An antibody Fv against ribosomal protein uL29

An aspartate on one helix of the target, large ribosomal subunit protein uL29 from Chlamydiota, met three side chains of the starting antibody Fv at once: two arginines and a tyrosine. Nothing was measured in a laboratory; every structure and outcome here was computed.

Target: MSNIKELRDLPIEQLEVLIEDLNKDIFNLKSQLALQKKIEKPHLIKEKRRDRARAIMILSEKRSVDEKK

Starting design: VH: EVQLQQSGAELVRAGSSVKMSCKASGYDFTDYAMNWVKQRPGQGLEWIGYIEPDDGDTKYNEKFKGKTTLTVDKSSSTAYMQLRSLTSEDSAVYFCARGLLSFVNRHLAYWGQGTTLTVSS VL: DIQMTQTTSSLSASLGDRVTISCRASQDVGLRLNWYQQKPDGTVSLLIYYAKTLQSGVPSRFSGSGSGTDYSLTISNLEQEDIATYFCQQSYSDIATFGGGTKLEIK

The predicted pose of the binder on its target:
């Protein structure tokens, strides 16, 4: 809800960096689960994937507008 | 309006513990991690760690593990930091700070006013 | 830990000047660089995040630049309220670290 609004306020370059950060977060969480056998945060991985998908969608929308210029 | 109101200055004896508070208002307390930062006189800022109020999960700077315990009370929208086994090295101003974005806790957008801790011998 | 270095610990400038404050990371932080202002009364606020994006409410005379290991904060048309200490902070690592700060004074 407020996450969508916050994402739409970011410029393209910062959205790209944010998506990279979310990818890193997901990778680290998956690595910790596999290496340490911790199953404590599957909900957090799911939320991060959802936020990443939203960020990619918004990035695509912004790139489409920029290309028309 | 996001506000973080910290508890008042503390004067405590070496060897004891102290617990300070950070009361949040103006936003959904459980949506954002609460960070804590230490500033010693004449020194820069040191990140202590954060707590996610939703489930109480924490991440600590290794320097502060064993020294610091972060907790929250969701019903009062208040974060707490406890420092134990106090020494003069713990004398500092301590800030609470909330991240800018609810899904990425990397940019400290909102800061409390700071709590001054003085540790006496 | 990623070491953040601000080699200039204090800086004097005149009203209306253009001032640049430098920050170097011990490794590439890929634009994960934030700038904070601490007023003399101790109040801390976020100025810039992701190296170049101004936080809401920050005057446009503030700008950020850089990439990799080298970053800068520029204040154009310096004003009295810009008297403060400025800190950089990397957000690449799970363990955030700050530069030592640059104190700005107006002569």
């Amino acid at each position: 809800m407020s996450n969508i609004k916050e994402l739409r306020d970011l410029p393209i370059e910062q959205l790209e960096v944010l998506i990279e950060d979310l990818n890193k977060d997901i990778f680290n969480l998956k690595s910790q689960l596999a290496l340490q056998k911790k199953i404590e945060k599957p909900h957090l991985i799911k939320e991060k994937r959802r936020d990443r998908a939203r960020a990619i969608m918004i990035l695509s929308e912004k790139r489409s507008v920029d290309e028309k210029k | 309006e996001v506000q973080l109101q910290q508890s008042g200055a503390e004067l405590v004896r070496a060897g004891s513990s102290v617990k300070m508070s950070c009361k949040a208002s103006g936003y959904d307390f459980t949506d954002y991690a609460m960070n804590w930062v230490k500033q010693r006189p004449g020194q820069g800022l040191e990140w202590i760690g954060y707590i996610e109020p939703d489930d109480g999960d924490t991440k600590y700077n290794e320097k502060f593990k064993g020294k610091t315990t972060l907790t929250v009370d969701k019903s009062s929208s208040t974060a707490y930091m406890q420092l134990r086994s106090l020494t003069s090295e713990d004398s500092a101003v301590y800030f609470c700070a909330r991240g800018l974005l609810s899904f990425v806790n990397r940019h400290l957008a909102y800061w409390g006013q700071g709590t001054t801790l003085t540790v006496s011998s | 830990d990623i070491q953040m270095t601000q080699t200039t610990s204090s800086l004097s400038a005149s009203l209306g000047d253009r001032v640049t404050i430098s920050c170097r990371a011990s490794q590439d932080v890929g634009l994960r660089l934030n700038w904070y202002q601490q007023k003399p009364d101790g109040t801390v606020s976020l100025l810039i995040y992701y190296a170049k994006t101004l936080q809401s409410g920050v005057p446009s005379r503030f700008s950020g630049s850089g990439s990799g290991t080298d970053y800068s904060l520029t204040i154009s048309n310096l004003e009295q309220e810009d008297i403060a200490t400025y800190f950089c902070q990397q957000s690449y690592s799970d363990i955030a670290t700050f530069g030592g700060g640059t104190k700005l004074e107006i002569k």

That aspartate was Asp21. Numbering is sequential along each chain, and residues labelled heavy-chain or light-chain belong to the binder. Each mutant was built on the incumbent, the best design up to that point, and compared with it.

The first mutant, heavy-chain p.Asp54Lys, reversed a charge that had no steady contact with the target. It was predicted to bind about as tightly as the starting design, which remained the incumbent. The lysine only grazed target Glu47, probably too lightly to matter.

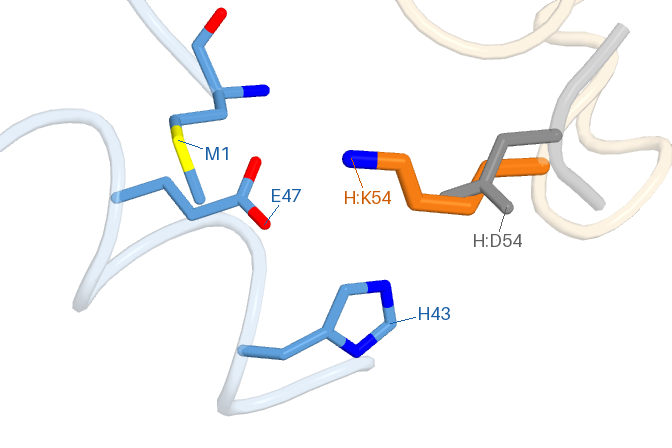
Heavy-chain p.Asp54Lys with target His43 and Glu47, the old side chain in gray, the new in orange and target residues in blue. Only one of the repeated predictions is pictured each time, with dashes for its possible hydrogen bonds; the text follows the consensus of the predictions, so the two can differ.

Light-chain p.Thr53Ser removed a methyl group from a residue that lay against target Gln14 and hydrogen-bonded to it. This variant engaged the target more strongly in the prediction and became the incumbent. The serine merely brushed target Leu10, Pro11 and Gln14, so its contacts did not explain the gain.

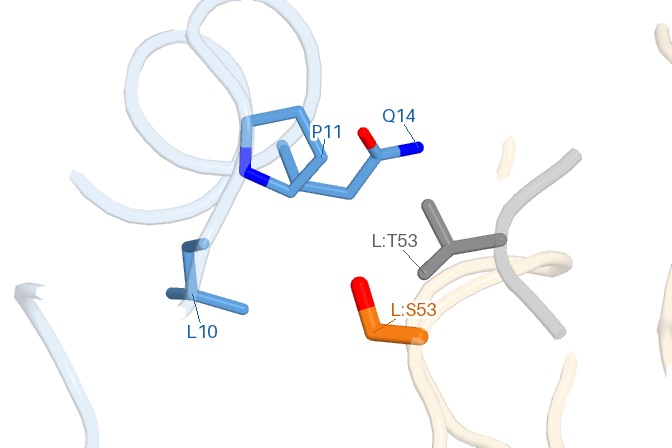
Light-chain p.Thr53Ser with target Leu10, Pro11 and Gln14.

Light-chain p.Tyr49Arg replaced a framework ring that rested on target Leu10. Predicted binding was impaired, and the tyrosine stayed. Arginine scarcely reached target Glu6 and Leu10; a flexible, charged chain was presumably a poor substitute for a flat ring against leucine.

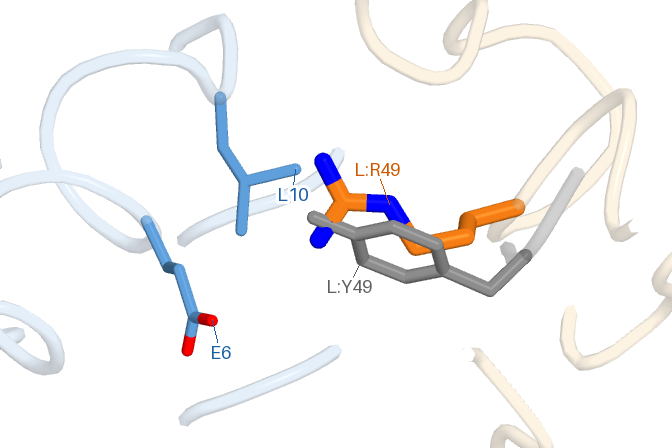
Light-chain p.Tyr49Arg with target Glu6 and Leu10.

The next mutant joined heavy-chain p.Tyr110Gly to light-chain p.Leu31Ile, p.Tyr50Gln and p.Ser53Arg. Heavy-chain Tyr110 had grazed target Glu6. Light-chain Leu31 had touched target Glu13 and Val17, and light-chain Ser53 had brushed target Leu10, Pro11 and Gln14. Light-chain Tyr50 had covered target Gln14, Val17, Leu18 and Asp21, hydrogen-bonding to the first and last. The modelled association deteriorated sharply, and the set was dropped. No reliable placement of the binder emerged. Losing that well-connected ring was a plausible cause, though no mutation was isolated.

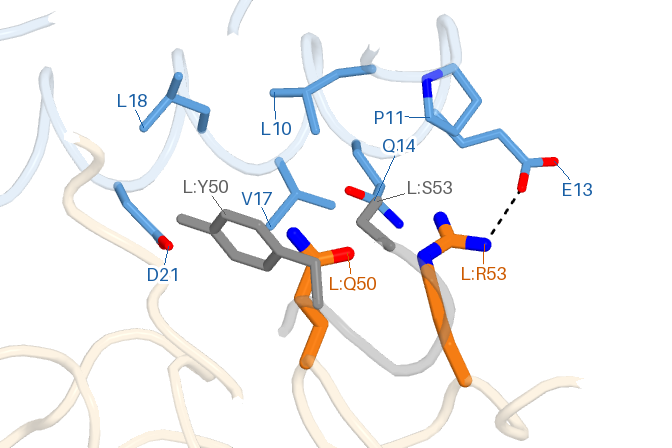
Light-chain p.Tyr50Gln and p.Ser53Arg with target residues including Gln14, Val17, Leu18 and Asp21.

Heavy-chain p.Asp54Lys, p.Asp57Tyr and p.Ser102Ala were then combined with light-chain p.Leu31Ile. In the incumbent, heavy-chain Asp54 touched target His43, heavy-chain Asp57 formed a salt bridge with target Lys41, and heavy-chain Ser102 lay against target Glu47 and Lys48, with hydrogen bonds to Lys48 and Asp51. Light-chain Leu31 still met target Glu13 and Val17. The mutations left a stronger predicted binder, and all four were carried forward.

The new lysine and isoleucine kept their predecessors' partners, the tyrosine skimmed target Gln32, and the alanine's backbone hydrogen-bonded to target Asn3. Heavy-chain Phe103 moved from target Leu18 and Leu22 to Glu47 and Lys48, while heavy-chain Glu52 reached target Leu44. This rearrangement may have improved the fit, but no single mutation could be credited.

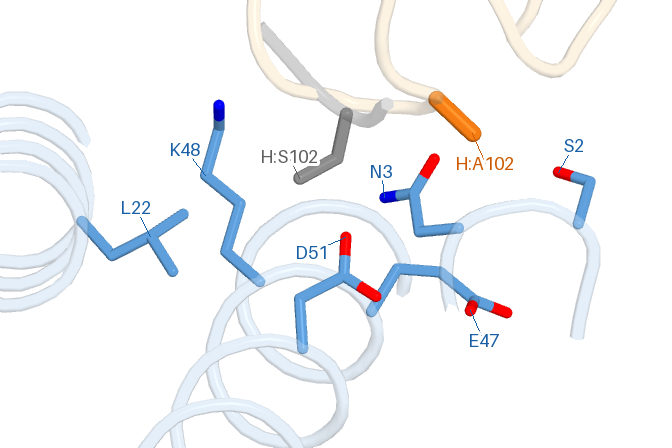
Heavy-chain p.Ser102Ala with target residues including Asn3, Glu47, Lys48 and Asp51.

Heavy-chain p.Val104Thr placed a hydroxyl where a methyl had been, on a side chain nestled against target Leu18 and Leu22. This mutant was expected to bind less tightly and was discarded. Threonine held no steady contact, and heavy-chain Leu101 and Ala102 both lost target Asn3. Since the shape was nearly unchanged, polarity beside two leucines was the likely cost.

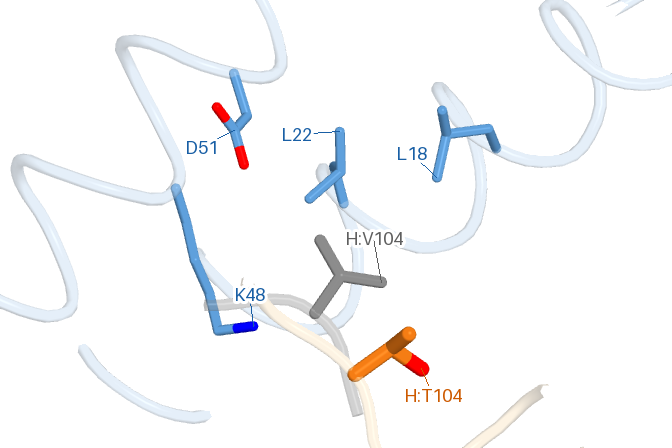
Heavy-chain p.Val104Thr with target Leu18, Leu22, Lys48 and Asp51.

Light-chain p.Arg32Lys conserved the charge of a residue that touched target Val17 and formed salt bridges with Glu20 and Asp21. The variant engaged the target far less strongly in the model and was rejected. Lysine paired with target Asp21 and Asp25 instead, and the binder shifted, losing contacts with target Asn3, His43 and Leu44. Arginine's broad guanidinium group apparently fixed a position that charge alone could not.

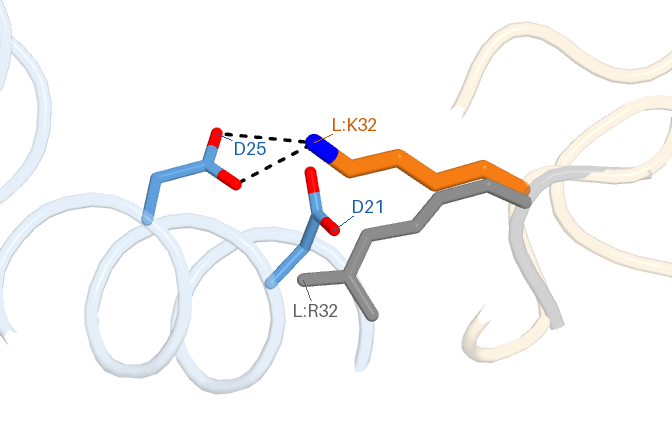
Light-chain p.Arg32Lys with target Asp21 and Asp25, the old binder superimposed on the new pose.

Heavy-chain p.Gly56Asp and p.Gly99Ala replaced two glycines, neither in steady contact with the target. Predicted binding was improved, and the double mutant became the incumbent. The aspartate only grazed target Lys41, and the alanine made no lasting contact. However, heavy-chain Glu52 gained a salt bridge with target Lys48, and heavy-chain Asp55 met target Lys41 and hydrogen-bonded to the backbone of His43. Either mutation may have acted indirectly, by restraining a flexible loop.

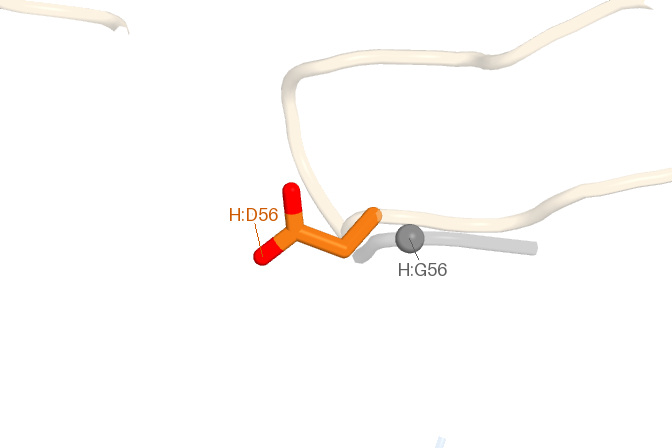
Heavy-chain p.Gly56Asp, with no target residue near enough to be drawn.

Heavy-chain p.Leu101Ser and p.Val104Thr made two hydrophobic residues polar. The leucine had lain against target Asn3, Glu6 and Leu18, and the valine against Leu18 and Leu22. The computed association deteriorated greatly, and neither was kept. Serine just reached target Glu6, threonine had no steady partner, and the binder moved, breaking its salt bridge with target Lys48. Stripping two nonpolar contacts from target Leu18 probably unseated the loop.

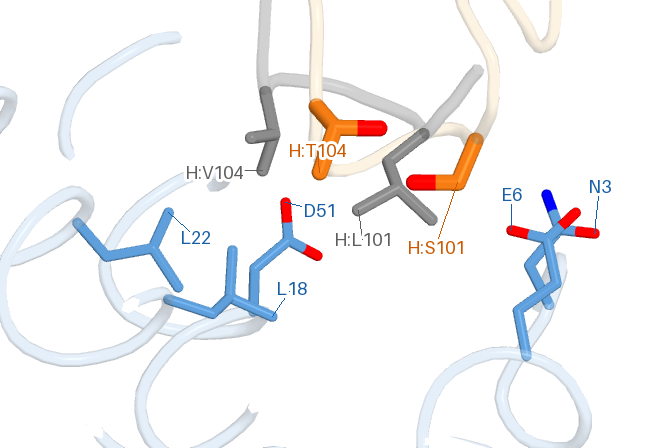
Heavy-chain p.Leu101Ser and p.Val104Thr with target Asn3, Glu6, Leu18 and Leu22.

Light-chain p.Tyr49Leu exchanged the ring on target Leu10 for an aliphatic side chain. It left a much weaker predicted binder, so tyrosine was retained. The leucine met target Gln14 instead, and the binder shifted, bringing light-chain Arg32 near the like charge of target Lys24. Together with the arginine mutant, this suggested that the position needed the ring's shape and reach, beyond simple hydrophobicity.

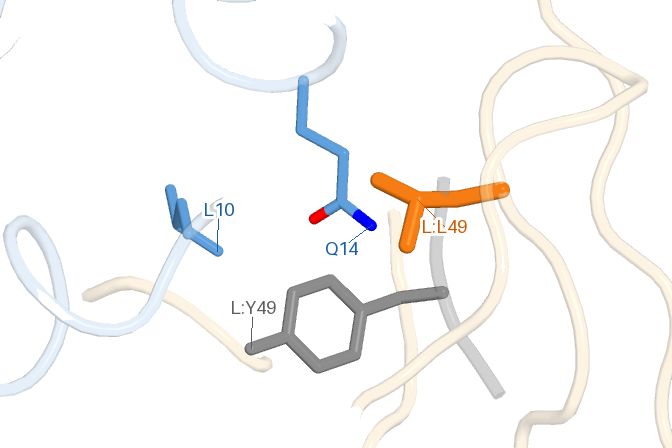
Light-chain p.Tyr49Leu with target Leu10 and Gln14.

Heavy-chain p.Lys54Leu, p.Asp56Ala and p.Tyr57Trp accompanied light-chain p.Lys52Arg. The three heavy-chain residues had respectively touched target His43, grazed Lys41, and lain across Leu29, Lys41 and Leu44; the light-chain lysine had paired with target Glu13. The mutant was predicted to bind about as tightly as the incumbent, which stayed. Leucine still met target His43, arginine kept the salt bridge, tryptophan covered target Leu29, Gln32 and Leu44, and alanine had no steady contact. The main interactions survived, which probably explained the tolerance.

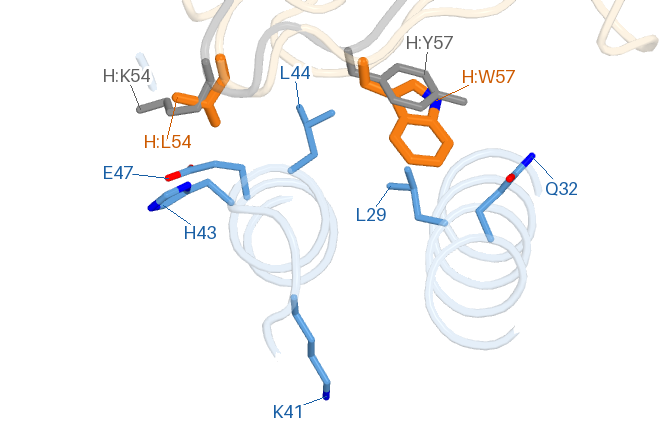
Heavy-chain p.Tyr57Trp and p.Lys54Leu with target residues including Leu29, Gln32, His43 and Leu44.

Heavy-chain p.Tyr57Asp and p.Val104Arg introduced charges where tyrosine had covered target Leu29, Lys41 and Leu44, and valine Leu18 and Leu22. Modelled engagement was far weaker, and both were dropped. Aspartate formed a salt bridge with target Lys41, and arginine with Asp21 and Asp25 while still touching Leu18. These ion pairs apparently did not repay the lost leucine contacts and heavy-chain Glu52's broken bridge to target Lys48, although the two mutations were not separated.

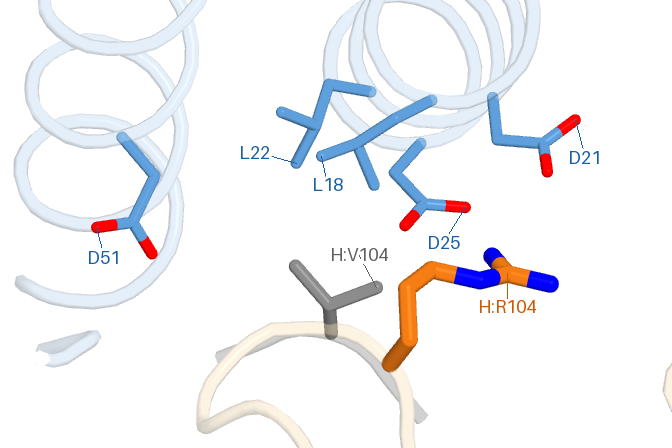
Heavy-chain p.Val104Arg with target Leu18, Asp21, Leu22 and Asp25.

Heavy-chain p.Leu101Ser alone shortened the side chain that met target Asn3, Glu6 and Leu18. Computed binding was impaired, and leucine was kept. Serine again only brushed target Glu6, and the binder shifted, suggesting that leucine's bulk helped seat the loop. The loss was smaller than when heavy-chain p.Val104Thr accompanied it.

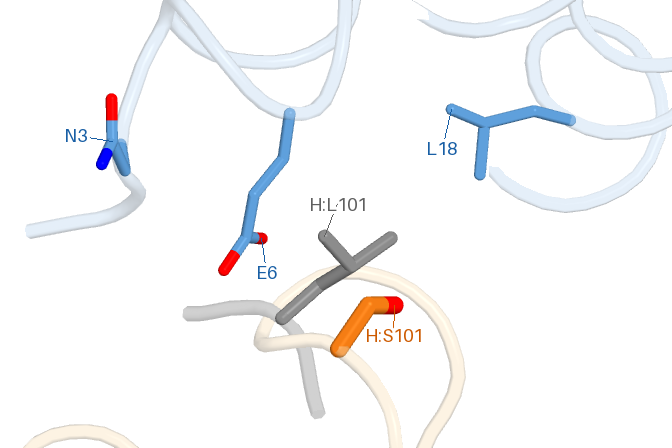
Heavy-chain p.Leu101Ser with target Asn3, Glu6 and Leu18.

Heavy-chain p.Asp55Phe was paired with light-chain p.Gln55His. The aspartate had touched target Lys41, His43 and Leu44 and hydrogen-bonded to the backbone of the latter two; the glutamine had no steady partner. The predicted association deteriorated, and the incumbent stood. Histidine also lacked a steady contact, while phenylalanine lay against target His43, Leu44 and Glu47 without those hydrogen bonds. Their loss was the likelier cause, since a carboxylate can accept bonds from backbone amides and a phenyl ring cannot replace them.

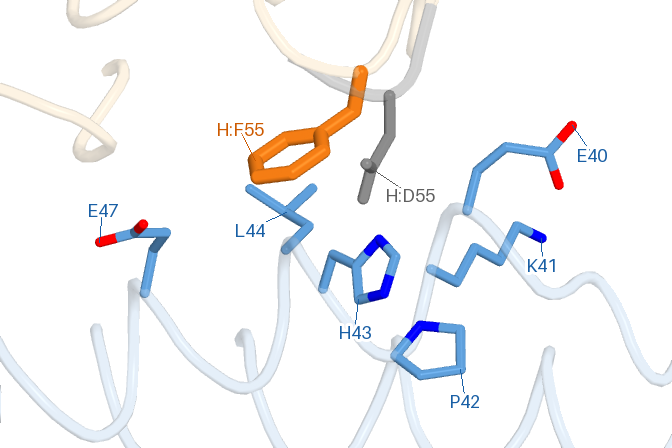
Heavy-chain p.Asp55Phe with target Lys41, His43, Leu44 and Glu47.

Heavy-chain p.Asp55Phe and p.Val104Thr together altered that same aspartate and the valine on target Leu18 and Leu22. They left a weaker predicted binder and were not adopted. Phenylalanine again lacked the hydrogen bonds, and threonine retained only target Leu18. Because the threonine had been unfavorable alone, the phenylalanine's share remained uncertain.

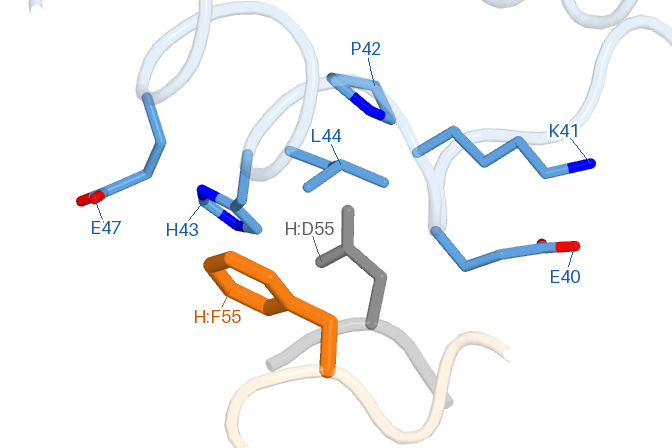
Heavy-chain p.Asp55Phe, from the mutant also carrying p.Val104Thr, with target Lys41, His43, Leu44 and Glu47.

The best design carried heavy-chain p.Asp54Lys, p.Gly56Asp, p.Asp57Tyr, p.Gly99Ala and p.Ser102Ala, with light-chain p.Leu31Ile and p.Thr53Ser. It was predicted to bind far better than the starting design, although its modelled interface was only moderately certain.

Final design: VH: EVQLQQSGAELVRAGSSVKMSCKASGYDFTDYAMNWVKQRPGQGLEWIGYIEPKDDYTKYNEKFKGKTTLTVDKSSSTAYMQLRSLTSEDSAVYFCARALLAFVNRHLAYWGQGTTLTVSS VL: DIQMTQTTSSLSASLGDRVTISCRASQDVGIRLNWYQQKPDGTVSLLIYYAKSLQSGVPSRFSGSGSGTDYSLTISNLEQEDIATYFCQQSYSDIATFGGGTKLEIK

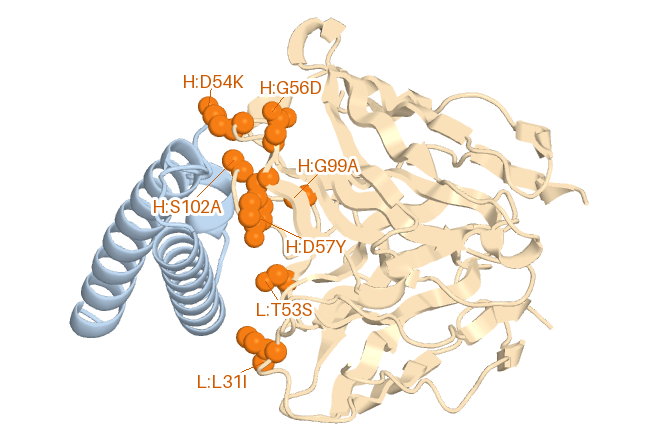
The final complex, with the target in pale blue, the binder in pale orange and side chains differing from the start as orange spheres.

The predictions favored a binder that surrounded target Asp21 with light-chain Arg32, light-chain Tyr50 and heavy-chain Arg106, the arginines also pairing with target Glu20 and Asp25. They favored nonpolar cover for the target's leucines: heavy-chain Leu101 and Val104 at Leu18, the valine also at Leu22, light-chain Tyr49 at Leu10 and, less certainly, an aromatic ring at heavy-chain position 57 over Leu29 and Leu44. The best model also placed heavy-chain Asp55 against the backbone of target His43 and Leu44, and heavy-chain Glu52 beside target Lys48. Heavy-chain position 54 and light-chain position 52 appeared more permissive. The predictions disfavored polar or charged replacements at the leucine contacts, even when these created salt bridges, as well as leucine for light-chain Tyr49 and lysine for light-chain Arg32.